The target is a DUF5071 domain-containing protein from Neisseria.

Target sequence: MFKDELNEFIRLISDPESELDEWYLSDFKDEHIWKMQSYEAFSCLREAVPYLFAYPRYGYELLEIISALKETSDTTELFYEPGIVPLLIDLYKEDSYLINMVKRIFNCRYGKLSLSG

Starting nanobody, numbered sequentially along the chain: QVQLQESGGGLVQPGSSLRLSCAASGFTSDDYVDHWVRQAPGKGPEWVSSISDDDGVTNYATSVKGRFSISRDNPSKTLYLQMNSLRPEDSAVYYCARMDMSPSGSSGSDGFYRGQGTQVTVSS

Predicted complex (target, then binder):
Amino acid sequence: MFKDELNEFIRLISDPESELDEWYLSDFKDEHIWKMQSYEAFSCLREAVPYLFAYPRYGYELLEIISALKETSDTTELFYEPGIVPLLIDLYKEDSYLINMVKRIFNCRYGKLSLSG
Amino acid sequence: QVQLQESGGGLVQPGSSLRLSCAASGFTSDDYVDHWVRQAPGKGPEWVSSISDDDGVTNYATSVKGRFSISRDNPSKTLYLQMNSLRPEDSAVYYCARMDMSPSGSSGSDGFYRGQGTQVTVSS
């Protein structure tokens, strides 16, 4: 199950004893995401969104994973409750790079949060 | 039917402490993230703190770190926010929120739940 792989990924990156190379994130995407069917990626996309609030310190990795899932799903459907977007913007307010990722992933359907194309 | 109920708000002086509670009922999933958010008049919502179900890891906004403490009591299904050294800028309606990390166990569209809020006013 993708959720088990995501939980193991979080465990590995959070463990200071882990021997991660520079490819850890791209390897995860290659192994678990790019080969998914669109419907599978959409289901996993919805499951991944809550992780942003559970593990905010891994926002970069999680947003990259969510972006890859969204791309593979090729979806125009909502995969999250719109009310979380202002909370995500506030959650990452001190990191402009992560803010821009949030805006791209959760774009255009949400007024002020659809500003950057 | 799922429900979150906040309590424990009130009017206090700066430097006071206050403990907010959030009682959860009706949830069938055991895999979620709980958090506190707040909203002051005329401002956008502000994320305050979160606690993950799985590993009990806590996170705090920089504005409250060192002053606030989030905790859960799983037997009583209650989420807490201990607020110490309160400041006027902490005045807001505080909401507890739960996101179901297994969307199949949530309402079909969102898996996000929020209570009605409890008012905290810190005034000199």
């Amino acid at each position: 199950m993708f959720k088990d792989e995501l939980n193991e990924f979080i465990r590995l990156i959070s463990d200071p004893e882990s021997e991660l190379d520079e490819w850890y994130l791209s390897d995860f995407k290659d192994e678990h995401i790019w080969k998914m069917q669109s419907y599978e990626a959409f289901s996993c996309l919805r499951e991944a969104v809550p992780y942003l609030f559970a593990y905010p310190r891994y926002g970069y990795e999680l947003l990259e994973i969510i972006s890859a899932l969204k791309e593979t799903s090729d979806t125009t459907e909502l995969f999250y409750e719109p009310g979380i977007v202002p909370l995500l913007i506030d959650l990452y307010k001190e990191d402009s790079y992560l803010i821009n990722m949030v805006k791209r992933i959760f774009n255009c359907r949400y007024g002020k949060l659809s500003l950057s194309g | 039917q799922v429900q979150l109920q906040e309590s424990g708000g009130g009017l206090v002086q700066p430097g006071s402490s206050l403990r907010l509670s959030c009682a959860a009922s009706g949830f069938t999933s055991d895999d979620y993230v709980d958090h506190w958010v707040r909203q002051a008049p005329g401002k956008g919502p502000e994320w305050v703190s979160s606690i993950s179900d799985d590993d009990g890891v806590t996170n705090y906004a920089t504005s409250v770190k060192g002053r606030f403490s989030i905790s859960r009591d799983n037997p009583s299904k209650t989420l807490y926010l201990q607020m110490n050294s309160l400041r006027p800028e902490d005045s807001a309606v505080y909401y507890c929120a739960r996101m179901d990390m297994s969307p199949s166990g949530s309402s079909g569209s969102d898996g996000f739940y929020r209570g009605q809020g409890t008012q905290v006013t810190v005034s000199s």

Every structure and outcome here is a computational prediction about the binding interface, not a measurement.

Q: The binder's Val33, in CDR1, rests against target Pro50, Phe53 and Ala54. True or false: the V33I mutant and the starting design, our baseline, are predicted to bind about equally?

A: False; predicted binding is worse. Ile33 loses Pro50, and binder Met99 and Met101 give up some packing, suggesting little room for an extra carbon.

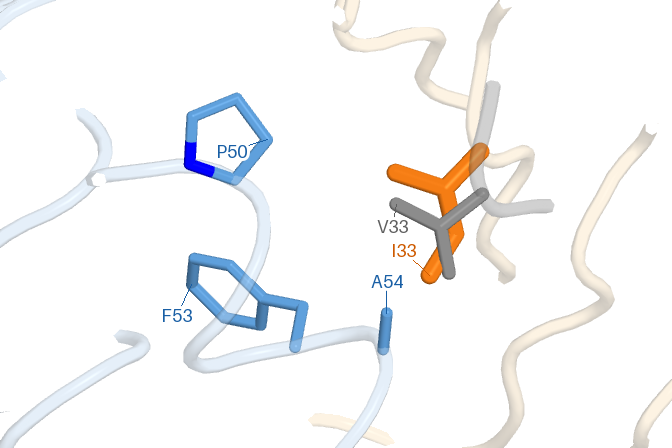
V33I with target Pro50, Phe53 and Ala54, showing the old side chain in gray, the new in orange and the target in blue. The close-ups each come from a single predicted structure, whose polar contacts are dashed; the text goes by what most predictions agree on, which may be fewer bonds.

Q: The binder's Asp100, in CDR3, only grazes target Pro50. Is modelled binding stronger or weaker with D100G?

A: Weaker. Glycine still grazes Pro50, but binder Met101 loses its backbone hydrogen bond to target Lys3. Added flexibility may loosen the loop.

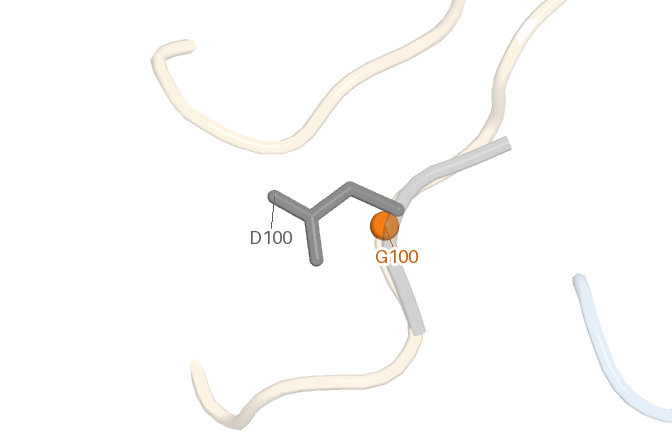
D100G, with no target residue close enough to draw.

Q: Were the binder to carry V33Y, replacing the valine against target Pro50, Phe53 and Ala54, how would it fare?

A: Likely far worse than the baseline. No reliable bound arrangement emerges, perhaps because the ring cannot fit.

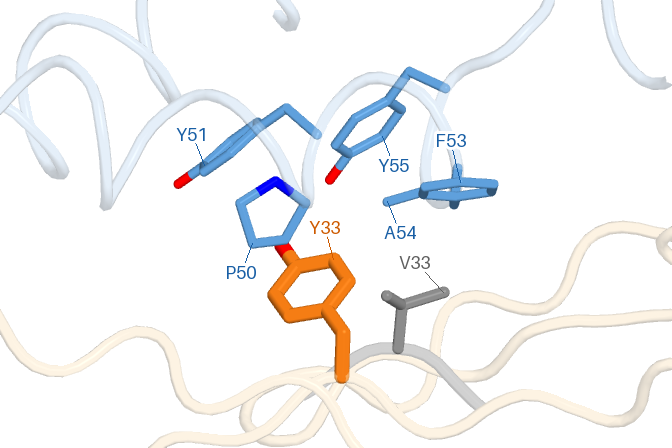
V33Y with target Pro50, Tyr51, Phe53, Ala54 and Tyr55.

Q: The binder's Ser102, in CDR3, brushes target Lys3. Does S102F reduce predicted affinity?

A: Yes, sharply. The complex cannot be modelled with confidence, so crowding by phenylalanine is only a guess.

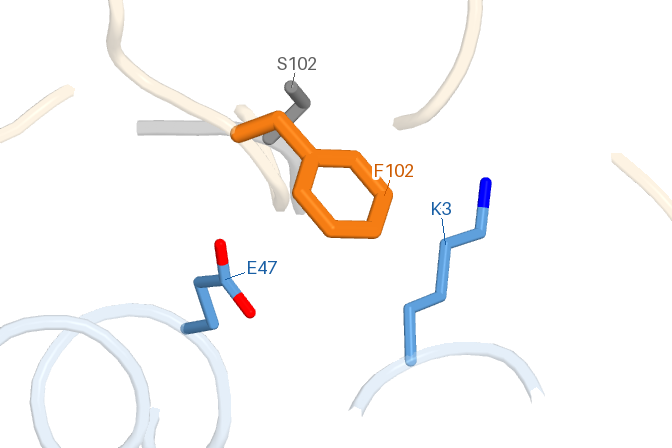
S102F with target Lys3 and Glu47.

Q: The binder's Pro103, in CDR3, lightly contacts target Glu47. Is the P103L mutant expected to bind more tightly than the baseline?

A: No, less tightly. Leucine skims target Arg46 instead, and binder Met101 leaves target Ala54. Proline's rigidity may help shape this loop.

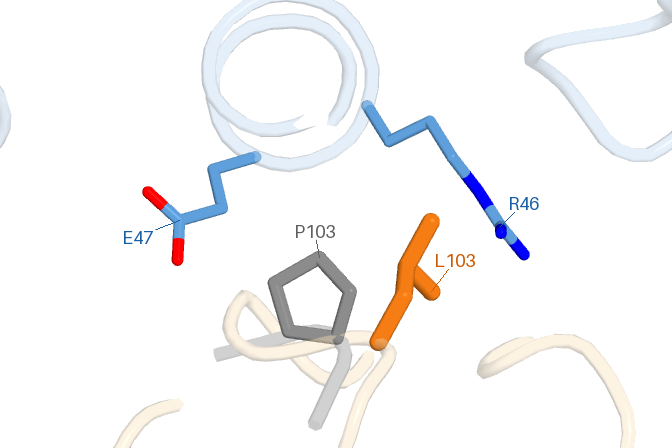
P103L with target Arg46 and Glu47.

Q: P103V replaces that same proline beside target Glu47. True or false: predicted binding stays about equal?

A: False; it is far worse, with no dependable placement. Both swaps remove proline's backbone constraint, and valine's branching may suit the turn especially poorly.

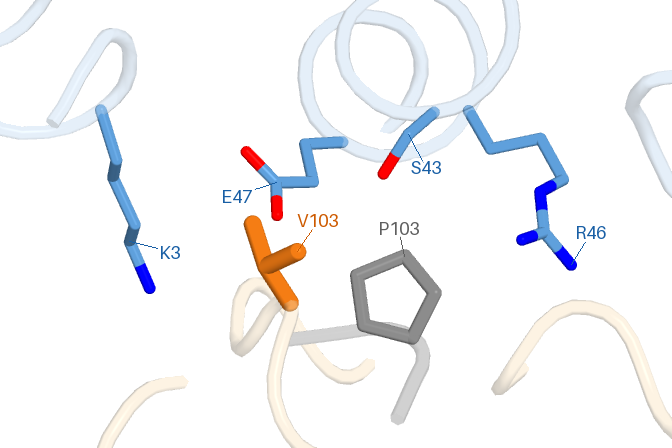
P103V overlaid on the baseline pose, with target Lys3, Ser43, Arg46 and Glu47.

Q: The binder's Gly108, in CDR3, just reaches target Arg46. Is computed binding stronger or weaker with G108P?

A: Stronger, and this mutant becomes the baseline. Pro108 nestles against target Leu78 and forms a backbone-to-backbone hydrogen bond with Glu81. Binder Ser102 now hydrogen-bonds to target Lys3, while binder Gly105 and Ser107 gain backbone hydrogen bonds to target Arg46. Binder Asp110 escapes the like charge of target Glu81, though binder Met101 loses target Ala54. Proline probably holds the loop in a complementary shape.

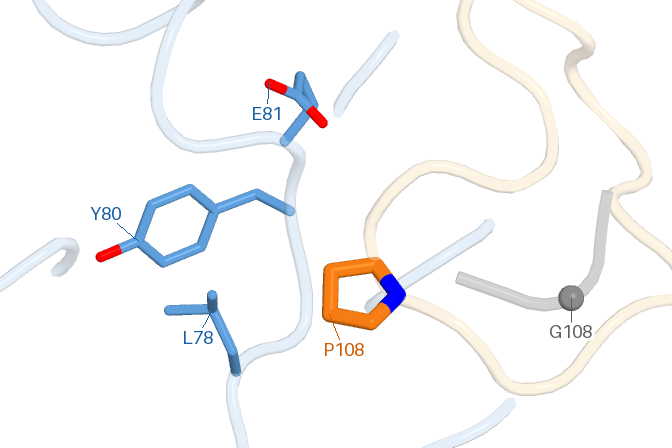
G108P with target Leu78, Tyr80 and Glu81, the old binder overlaid on the new pose.

Q: The binder's Ser52, in CDR2, skims target Ala54 and Tyr55. How would a binder carrying S52W fare?

A: Likely far worse than the baseline. Its position on the target becomes uncertain, possibly because tryptophan is too bulky here.

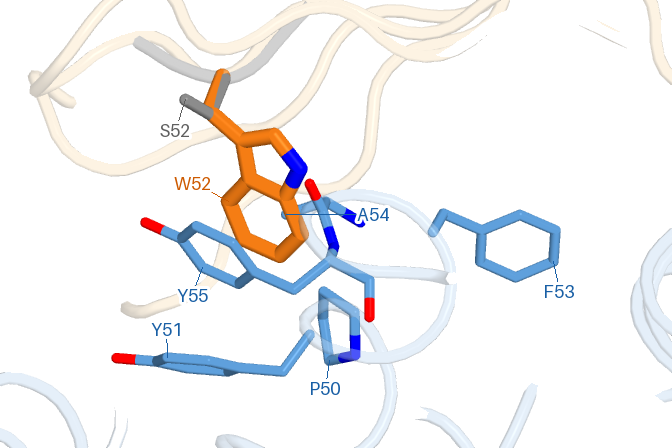
S52W overlaid on the baseline pose, with target Phe53, Ala54, Tyr55 and neighbours.

Q: The binder's Ser107, in CDR3, has a backbone hydrogen bond to target Arg46. Does S107D reduce predicted affinity?

A: No, it seems to increase, and S107D joins G108P in the baseline. The bond persists, binder Asp110 gains its own backbone bond to Arg46, and binder Met99 reaches target Val49 and Tyr80. Negative charge near the arginine may help seat the loop, although no salt bridge appears.

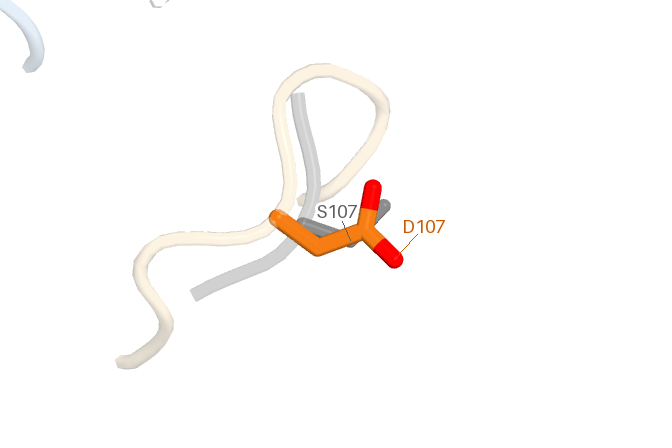
S107D, with no target residue close enough to draw.

Q: V33L lengthens the binder side chain lying against target Pro50, Phe53 and Ala54. Is this mutant predicted to bind more tightly?

A: No, far less tightly. Leu33 loses Pro50, and binder Met99 leaves target Val49 and Tyr80. Binder Pro108 picks up target Phe79 but drops its Glu81 bond. As with isoleucine and tyrosine, extra bulk seems to disrupt the fit.

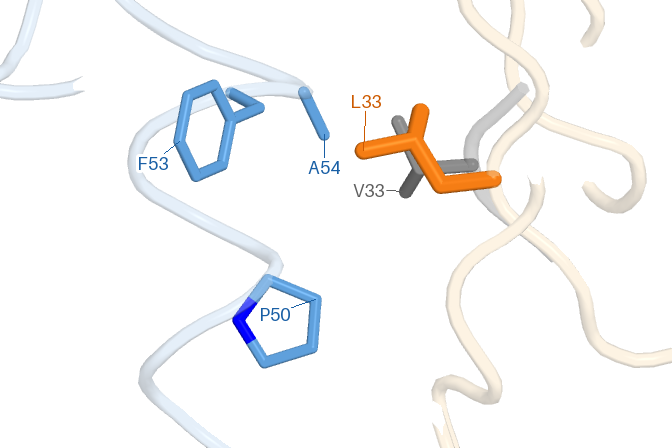
V33L with target Pro50, Phe53 and Ala54.

Q: The binder's Phe112, in CDR3, leans on target Glu81 and Ile84. True or false: F112Y leaves modelled binding about equal?

A: True, so the baseline stands. Tyrosine keeps both contacts and adds target Tyr80. The shared aromatic ring probably does most of the work.

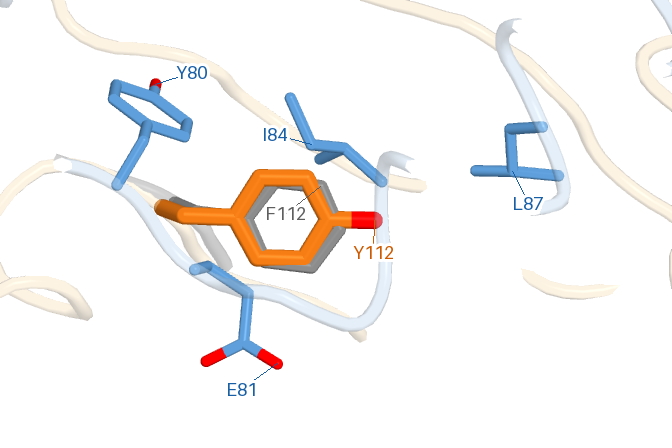
F112Y with target Tyr80, Glu81, Ile84 and Leu87.

Q: In the current baseline, binder Ser52 brushes only target Ala54. Is predicted binding stronger or weaker with S52W here?

A: Much weaker. The binder docks differently, with Trp52 against target Lys112. Again, the original site seems unable to accommodate tryptophan.

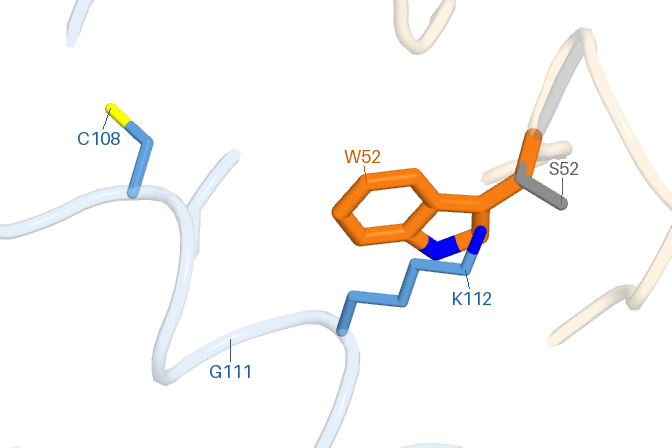
S52W with target Cys108, Gly111 and Lys112, the old binder overlaid on the new pose.

Q: The binder's Gly105, in CDR3, makes a backbone hydrogen bond to target Arg46. How would the G105S mutant fare?

A: Likely on par with the baseline, which stays. The bond survives, plausibly because it needs no particular binder side chain, and binder Ser106 meets target Phe42 without evident benefit.

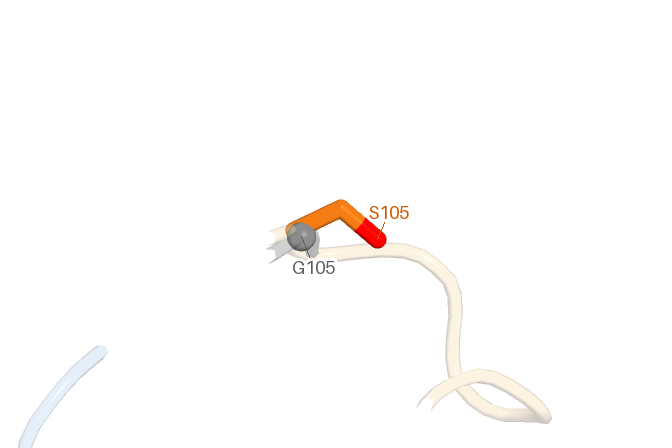
G105S, with no target residue close enough to draw.

Q: The binder's Val57, in CDR2, grazes target Ala54. Does V57I reduce computed affinity?

A: Yes, it seems to decrease. Ile57 contacts target Tyr55, and binder Glu46 gains a salt bridge to target Lys93. However, binder Met99 loses target Val49 and Tyr80, and binder Pro108 loses its bond to target Glu81. Those CDR3 losses apparently outweigh the gains.

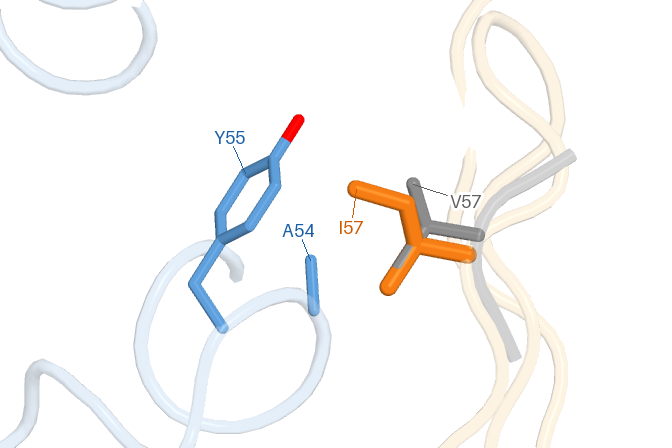
V57I with target Ala54 and Tyr55.

Q: The binder's His35, in CDR1, sits against target Phe53. Is the H35W mutant expected to bind more tightly?

A: No, far less tightly. Tryptophan keeps Phe53 and adds target Leu87, and CDR3 picks up target Ile84 and Phe79. But binder Trp47, Met99 and Met101 lose target Phe53, Tyr80 and Pro50, respectively. The larger ring probably displaces its neighbours.

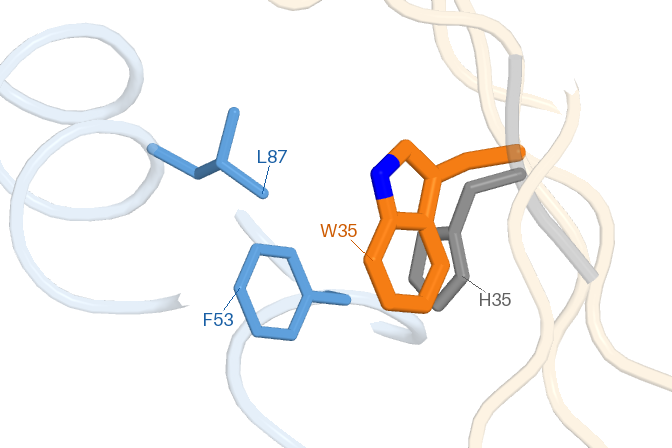
H35W with target Phe53 and Leu87.

Q: The binder's Asp110, in CDR3, has a backbone hydrogen bond to target Arg46. True or false: D110E leaves predicted binding about equal?

A: True, and the swap is not kept. The bond remains, and binder Gly111 adds a backbone bond to target Tyr80. With charge preserved, the extra length seems unimportant.

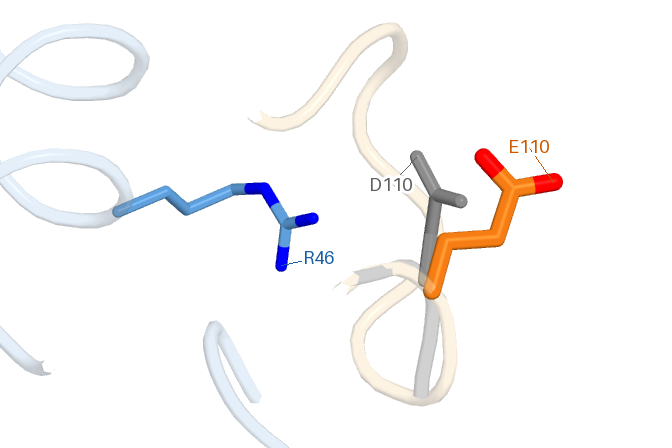
D110E with target Arg46.

Q: The binder's Met99, in CDR3, lies among target Val49, Pro50, Phe53 and Tyr80. Is modelled binding stronger or weaker with M99D?

A: Much weaker, with no trustworthy arrangement of the complex. Burying a short, charged side chain in this hydrophobic patch is probably costly.

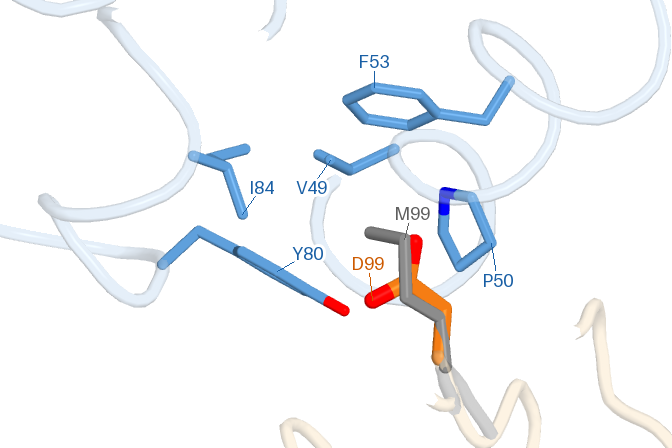
M99D overlaid on the baseline pose, with target Val49, Pro50, Phe53, Tyr80 and Ile84.

Q: The binder's Asp31, in CDR1, forms a salt bridge with target Lys3. How would a binder carrying D31S fare?

A: Likely on par, so the baseline stays. Serine hydrogen-bonds to Lys3, which may be an adequate substitute, even though binder Met101 loses its backbone bond to that lysine.

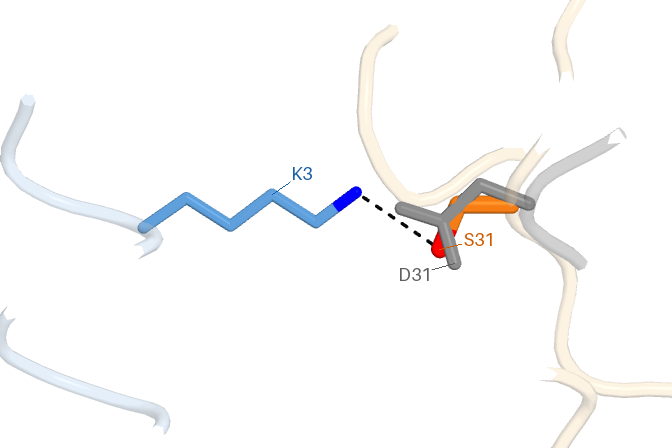
D31S with target Lys3.

The best design overall is G108P/S107D, with a confidently modelled interface and far better predicted binding than the start.

Final sequence: QVQLQESGGGLVQPGSSLRLSCAASGFTSDDYVDHWVRQAPGKGPEWVSSISDDDGVTNYATSVKGRFSISRDNPSKTLYLQMNSLRPEDSAVYYCARMDMSPSGSDPSDGFYRGQGTQVTVSS

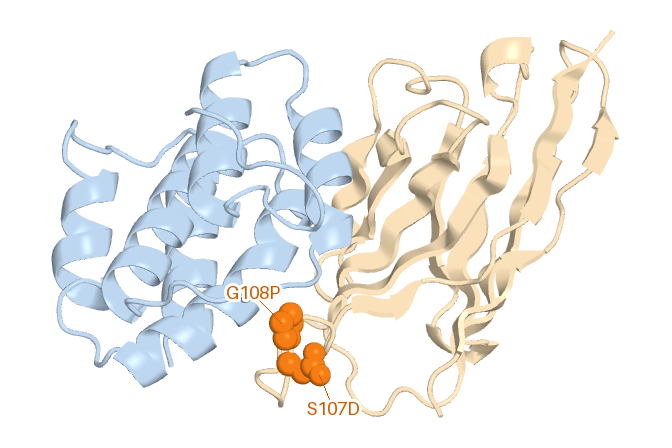
The final complex, with the target pale blue, the binder pale orange and the G108P/S107D side chains as orange spheres.

The predictions favor a binder that fits closely over the target's hydrophobic helical surface around Pro50, Phe53 and Ala54. On the binder, that means a compact valine at 33, a modest ring such as histidine at 35, and flexible nonpolar side chains such as Met99 and Met101. Framework residues Val37, Pro45 and Trp47 cover target Pro86, Leu87 and Leu91, though no swap tests them.

They also favor a well-shaped CDR3 offering backbone hydrogen bonds to target Arg46 and Glu81, with binder prolines at 103 and 108 and aspartate at 107. The binder has more freedom at 31 (aspartate or serine), 105 (glycine or serine), 110 (either acidic residue) and 112 (phenylalanine or tyrosine).

The predictions argue against extra bulk at binder positions 33, 35, 52, 57 and 102, aspartate at 99, glycine at 100, and new contacts that come at the expense of CDR3's existing fit.